The target is the bacterial cadmium-induced protein CadI.

Target sequence: MSRAQLALNVDDLDTAIAFYSKLFDTAPAKVKPGYANFAIADPPLKLVLIENPGNGGTLNHLGIEVDSSDQVHAEIARLTDEGMFTEEEIGTTCCFATQDKVWVTGPAGEKWEVYTVLADSETFGAGSPALDSSGSGGACCTS

Starting minibinder sequence: GGGDSEEESMRLARMAMEVFRDMWEEADDEEDEFVAIDGFAAAILKIMSGASEEEVEEYLKEFRERFAEFRKKKKKKS

Backbone model:
Amino acid sequence: MSRAQLALNVDDLDTAIAFYSKLFDTAPAKVKPGYANFAIADPPLKLVLIENPGNGGTLNHLGIEVDSSDQVHAEIARLTDEGMFTEEEIGTTCCFATQDKVWVTGPAGEKWEVYTVLADSETFGAGSPALDSSGSGGACCTS
Amino acid sequence: GGGDSEEESMRLARMAMEVFRDMWEEADDEEDEFVAIDGFAAAILKIMSGASEEEVEEYLKEFRERFAEFRKKKKKKS
């Protein structure tokens, strides 16, 4: 099952955190300078808050989490065929995150993040990099 | 629009969440999901901009209709 992501620009992060904490009856899952998110189970939603004074009330980006890299590529192909602009950002920086993502820009300029959190689609058999040790298997960081 | 009371914004956001939940549960494929997410984002943006309760309720009604129409057209594409 896919998971929605909505990322909003807000003028004041603390005010927004207080509002959404009450709305969701839960604390944010992550808080960093200028950034917070909420992980909501029902419906499956990640609400992202990005502090951007002067731009509050605007959309930063949208996202959809899919189950596999194959689904990510299928969606990219479909959207590209329908005239959407695509900007692929394959996370190759060394890290402990196992997420591929692609940014898609719609005709109205809106940004969509299509990504997978399935960390082991390429680690079949053991969850170990031993099965996929050809040159690409060494990069595991994200920025 | 309606005064920007926290309580009113909270109620409207909850209404938008309920509509979104319904659309997400009814979605059959990624196309449905994109439409649902897009419509939900627009509702939240209207609420953040201070739209009145009437404006938000009208938008959410249109959102439900647009989602249903989108899915119906897909079924008739044969």
């Amino acid at each position: 099952m896919s998971r929605a992501q909505l990322a909003l620009n807000v003028d004041d992060l603390d005010t927004a955190i207080a509002f959404y904490s009450k709305l969701f009856d839960t604390a944010p899952a992550k808080v960093k300078p200028g950034y917070a998110n909420f992980a909501i189970a029902d419906p499956p939603l990640k609400l992202v808050l990005i502090e951007n004074p002067g731009n509050g009330g605007t959309l930063n980006h949208l996202g959809i989490e899919v189950d596999s890299s194959d689904q990510v590529h299928a969606e990219i192909a479909r959207l590209t065929d329908e005239g959407m602009f695509t900007e692929e950002e394959i996370g190759t920086t060394c890290c402990f995150a196992t997420q591929d993502k692609v940014w898609v820009t719609g005709p109205a300029g809106e940004k969509w993040e299509v990504y997978t959190v399935l960390a082991d689609s390429e680690t079949f058999g053991a969850g170990s990099p031993a099965l996929d040790s050809s040159g690409s298997g060494g990069a595991c960081c994200t920025s | 629009g309606g005064g920007d009371s926290e309580e009113e914004s909270m109620r409207l956001a909850r209404m938008a969440m309920e509509v979104f939940r319904d659309m997400w549960e009814e979605a059959d494929d990624e196309e449905d999901e994109f439409v649902a997410i897009d419509g939900f984002a627009a509702a939240i943006l209207k609420i953040m901009s201070g739209a009145s309760e009437e404006e938000v309720e009208e938008y959410l009604k249109e959102f439900r209709e647009r989602f249903a129409e989108f899915r119906k057209k897909k079924k008739k594409k044969s």

All structures and effects described here come from structure prediction, with no binding measured.

Problem: What happens when the binder takes A13L in helix 1 and E31M, E33D and A41M in helix 2?

Solution: Computed binding goes down sharply, and the mutant has no reliable placement. Binder Glu31 loses the charge that pairs with target Arg78, and shortening Glu33 may break its hydrogen bond to target Ser2. The larger side chains at 13 and 41 may also crowd the interface.

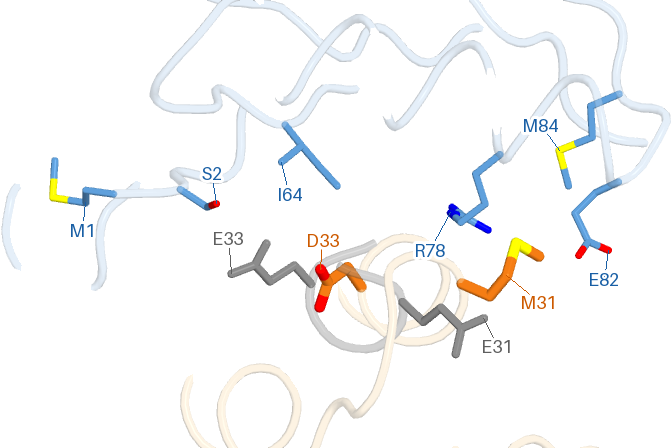
E31M and E33D near target Ser2, Ile64 and Arg78, with old side chains gray, new ones orange and target residues blue. These views use one predicted model apiece and draw its polar contacts as dashes; a bond that most other predictions lack is treated as absent in the text.

Problem: How does the binder fare with R21L in helix 1 and F34A in helix 2?

Solution: The pair is predicted to be strongly deleterious, leaving the complex uncertain. Leucine cannot reproduce binder Arg21's salt bridge and backbone hydrogen bond to target Asp42. Alanine removes the ring that lies among target Ile64, Leu79, Trp112 and Val114. Either loss could be responsible.

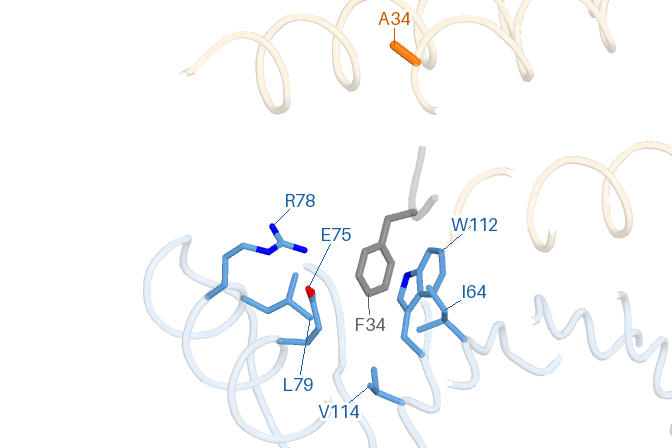
F34A overlaid on the parent pose, near target Ile64, Trp112 and Val114.

Problem: What follows from M10L, I37T, A41G and M48I?

Solution: Together they are predicted to be neutral, so the parent sequence stays. Binder Leu10 meets target Phe19, Lys22 and Leu23 just as methionine does. Binder Thr37 keeps target Ala4 and Trp112 but releases Leu62 and Ile64, Gly41 only grazes target Leu6, and Ile48 no longer reaches target Leu8. These contacts appear to have some slack.

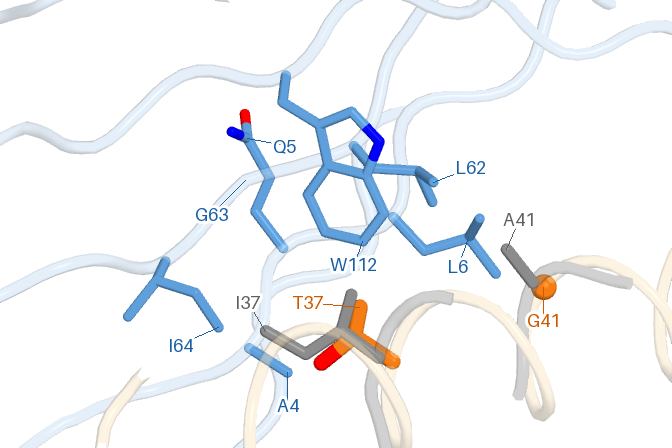
I37T and A41G near target Ala4, Leu6, Leu62 and Trp112.

Problem: Do E30Q and M48Y, both in helix 2, make a difference?

Solution: Computed binding is essentially unchanged, and neither is kept. Binder Gln30 removes a negative charge beside target Glu75 but makes only glancing contacts. Binder Tyr48 stays against target Gly57 and loses target Leu8. The effects may be small, or may cancel.

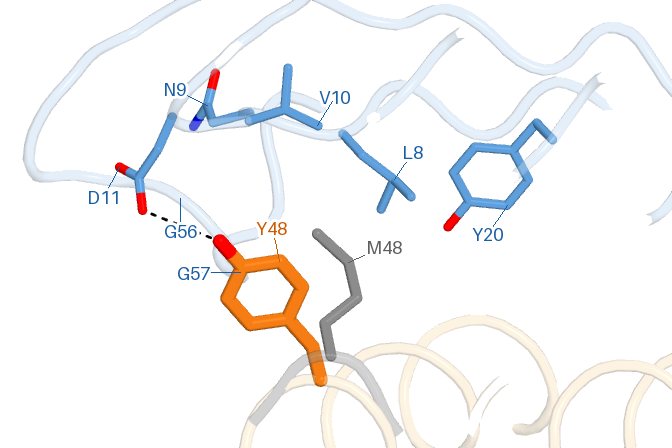
M48Y near target Leu8 and Gly57.

Problem: What comes of F34Q with A41D?

Solution: This mutant is computed to be highly unfavorable, with no dependable binding mode. Binder Phe34 faces the hydrophobic target residues Ile64, Trp112 and Val114, and Ala41 sits near target Leu6 and Leu62. An amide and a carboxylate would probably shed water there without finding good replacement partners.

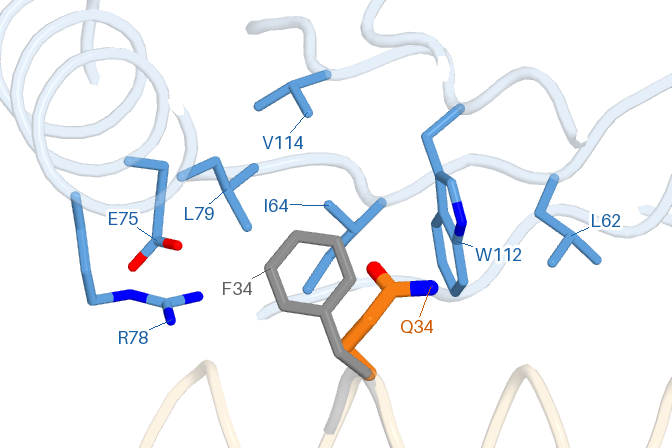
F34Q overlaid on the parent pose, near target Ile64, Trp112 and Val114.

Problem: How do S9E, E31A, I37T and I44M act together?

Solution: Computed binding falls steeply, and the binder's position becomes unclear. Thr37 has already appeared in a neutral mutant, so suspicion falls more on the others. Binder Ala31 cannot pair with target Arg78, Glu9 brings charge toward target Phe19, and Met44 changes the shape facing target Leu6.

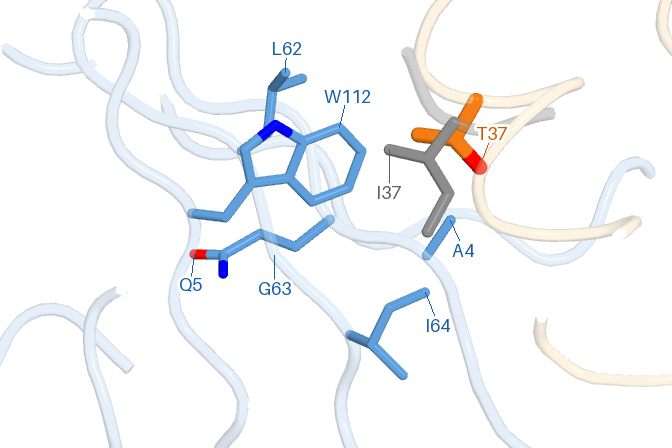
I37T near target Ala4, Leu62, Ile64 and Trp112.

Problem: What is the effect of R14L, E31D, F40L and A41I?

Solution: The predicted effect is severely deleterious, and no convincing complex forms. Binder Asp31 keeps its charge but may be too short for target Arg78. Binder Leu40 removes a ring from target Leu6 and Leu45, Ile41 adds bulk next door, and Leu14 replaces an arginine resting on target Leu23. Their contributions cannot be separated.

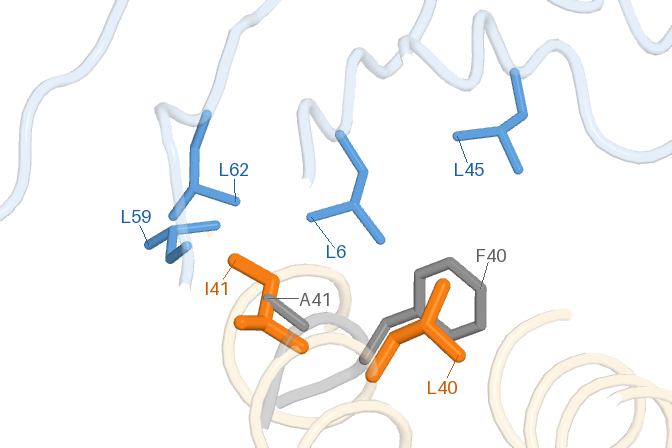
A41I and F40L overlaid on the parent pose, near target Leu6, Leu45 and Leu62.

Problem: What if helix 1 takes E6K and R14E while helix 2 takes E31Y and E33Y?

Solution: Computed binding drops greatly, with no trustworthy pose. Binder Lys6 turns a salt bridge with target Lys22 into a likely repulsion, and Glu14 reverses the charge beside target Leu23. The tyrosines replace the carboxylates that engage target Arg78 and Ser2, so several polar links are disturbed at once.

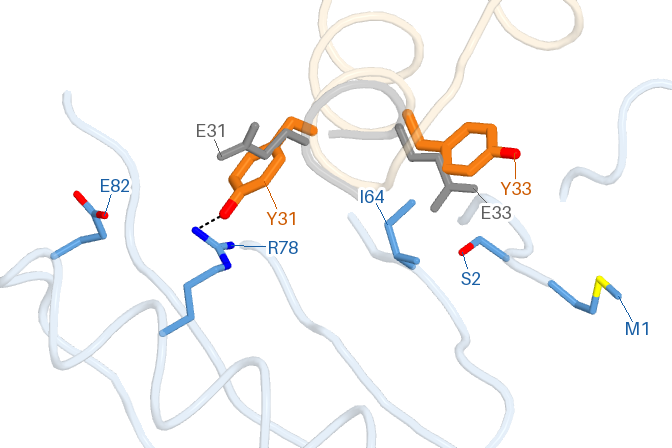
E31Y and E33Y near target Ser2, Arg78 and Glu82.

Problem: How does helix 2 respond to E31I, E33D, I37A and M48I?

Solution: The combination is computed to be very unfavorable, and its docking is unresolved. The binder's links to target Arg78 and Ser2 are again at risk, while Ala37 may leave a gap over target Ala4 and Trp112. Ile48, seen earlier in a neutral mutant, is a less likely cause.

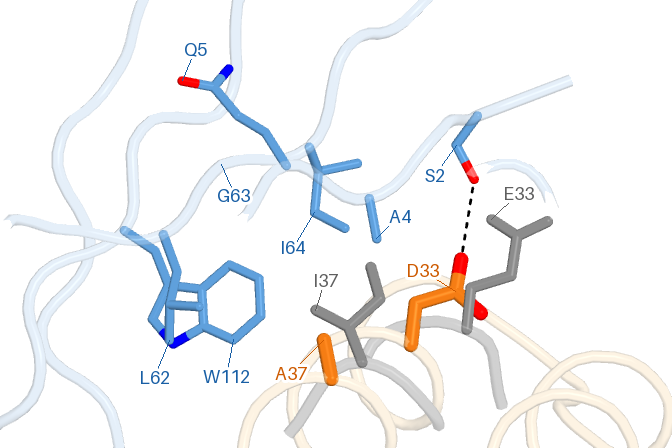
I37A and E33D near target Ser2, Ala4 and Trp112.

Problem: Where do R21E, E30I, I44K and L45I lead?

Solution: Computed binding goes far down, and the mutant cannot be placed with confidence. Binder Glu21 would face the like charge of target Asp42, and Lys44 would bring charge against target Leu6. Those liabilities could mask whatever binder Ile30 does near target Glu75, or Ile45 near target Thr58 and Leu59.

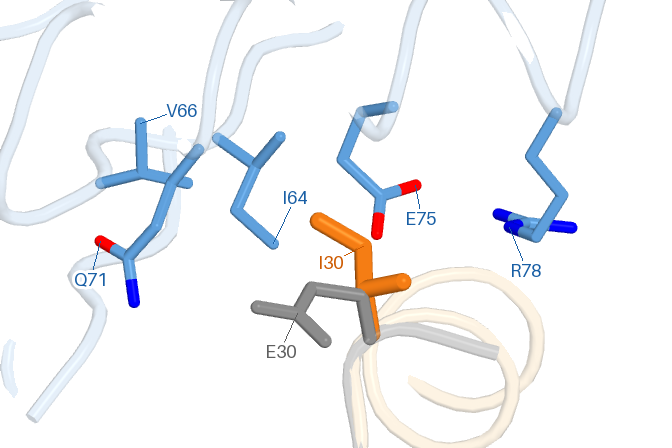
E30I overlaid on the parent pose, near target Ile64 and Glu75.

Problem: What do M10L, E30I, D38Y and the helix 3 substitution R66E do together?

Solution: Computed binding goes up, and this mutant becomes the parent sequence. Binder Ile30 removes the like charge beside target Glu75 and gains hydrophobic contact with target Ile64 and Val114. Binder Tyr38 offers target Trp112 an aromatic neighbor in place of a carboxylate. These are the likeliest contributors, since Leu10 keeps the same partners and Glu66 has no lasting target contact.

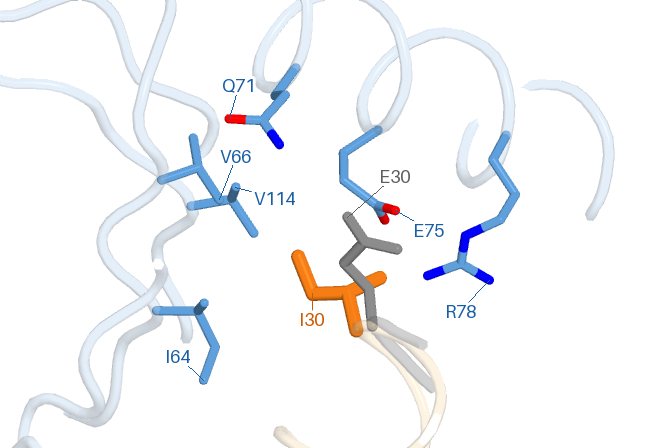
E30I near target Ile64, Glu75 and Val114.

Problem: What happens to this new parent sequence with I30E and Y38F?

Solution: The pair is predicted to be deleterious. Binder Glu30 restores the like charge near target Glu75 and gives up target Ile64 and Val114, while Phe38 still lies against target Trp112. This points toward position 30, though the lost tyrosine hydroxyl may also matter.

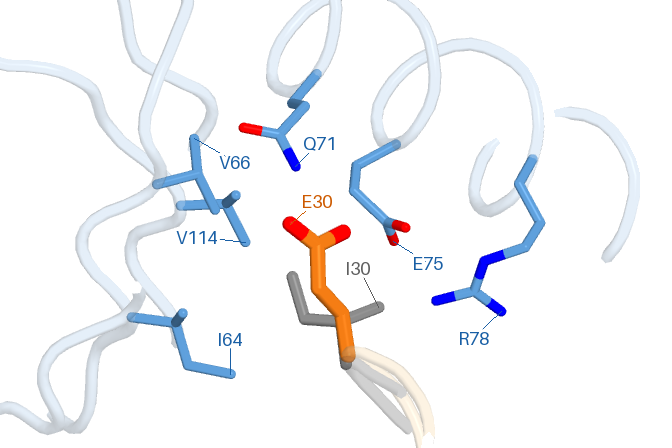
I30E near target Ile64, Glu75 and Val114.

Problem: How do L10N and M17K in helix 1 fare?

Solution: They are computed to be strongly unfavorable. Binder Asn10 loses target Phe19 and Leu23 and only brushes Lys22. Binder Lys17 still reaches the target, but carries a charge among its Leu23, Phe24 and Pro43. This surface seems to need nonpolar partners.

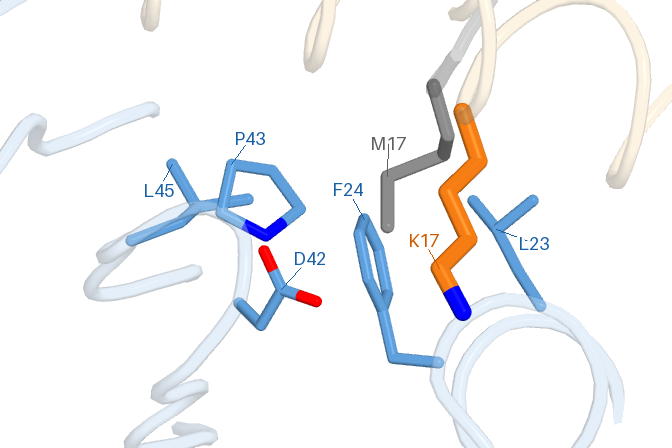
M17K near target Leu23, Phe24 and Pro43.

Problem: What results from E31V with L45F?

Solution: Computed binding goes down. Binder Val31 forfeits the salt bridge and scarcely reaches target Arg78. Binder Phe45 extends beyond target Thr58 to Leu8, Gly57 and Leu59, but binder Phe20 and Trp24 lose contacts elsewhere. The missing salt bridge may outweigh the added contact, or the ring may shift the binder.

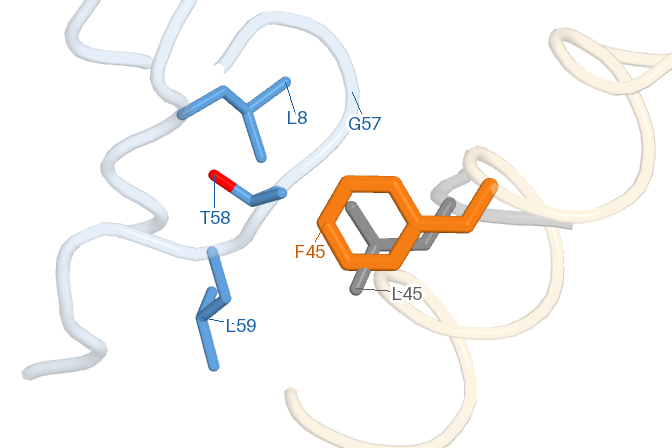
L45F near target Leu8, Gly57, Thr58 and Leu59.

Problem: What is the outcome of E8L in helix 1 with I37T in helix 2?

Solution: The mutant is predicted to be beneficial and becomes the parent sequence. Binder position 8 has no persistent target contact before or after, and Thr37 keeps target Ala4 and Trp112 while losing Gln5. Binder Phe34 gains contact with target Glu75, and Ile44 with target Leu6, but other contacts lapse. The contacts do not clearly explain the gain.

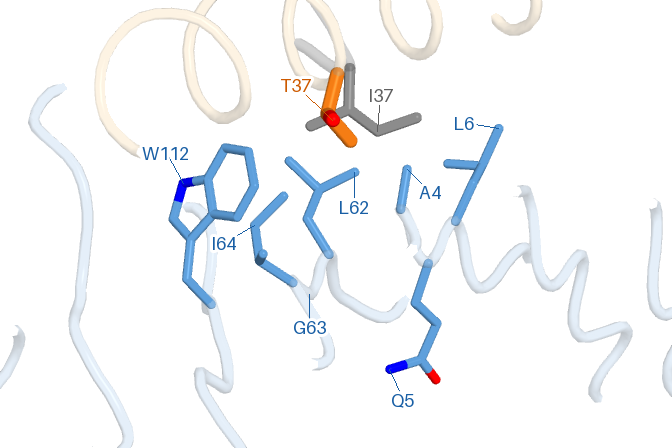
I37T near target Ala4, Gln5 and Trp112.

Problem: What do E33V and M48N do to helix 2?

Solution: Computed binding goes down a long way. Binder Val33 cannot supply the hydrogen bond to target Ser2, and the shorter, polar Asn48 leaves target Leu8 and Gly57. Neither stays in contact, and binder Phe20 and Trp24 also lose partners, suggesting a wider loosening.

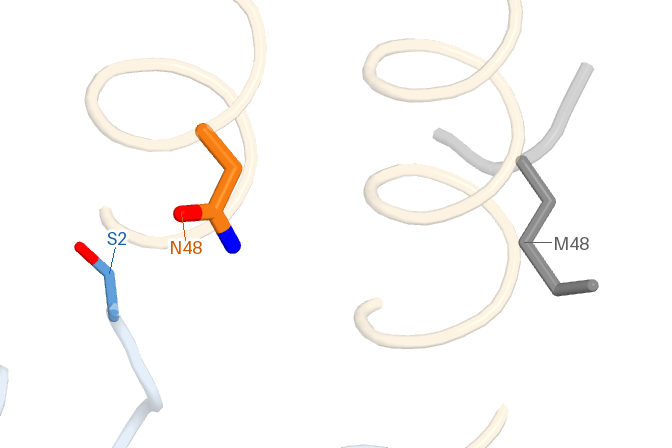
M48N near target Ser2, with the parent binder overlaid on the mutant's pose.

The best design overall carries E8L, M10L, E30I, I37T, D38Y and R66E. It is predicted to bind better than the start, through a confidently modelled interface.

Final sequence: GGGDSEELSLRLARMAMEVFRDMWEEADDIEDEFVATYGFAAAILKIMSGASEEEVEEYLKEFREEFAEFRKKKKKKS

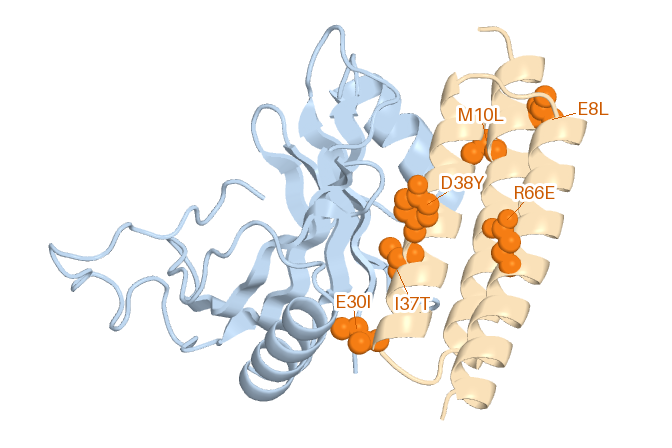
The final complex, with the target pale blue, the binder pale orange and side chains that differ from the start as orange spheres.

The predictions favor a hydrophobic binder face bordered by matched polar groups, although no substitution is tested alone. In helix 1, binder Leu10 and Met17 cover the target's Phe19, Leu23 and Phe24, while the unvaried Phe20 and Trp24 lie around target Ala4. In helix 2, they favor nonpolar Ile30 and aromatic Phe34 against target Ile64, with Tyr38 beside target Trp112. Binder Phe40, Ala41 and Ile44 cover target Leu6. Threonine suits binder position 37, and isoleucine or tyrosine can be tolerated at 48.

The polar links to preserve are binder Arg21 to target Asp42, Glu31 to target Arg78 and Glu33 to target Ser2, since every mutant altering one has lower computed binding. Binder Glu6 adds a salt bridge to target Lys22. The predictions argue against polar or charged residues at binder positions 10, 17 and 34, bulk or charge at 41, and an acid at 30, next to target Glu75.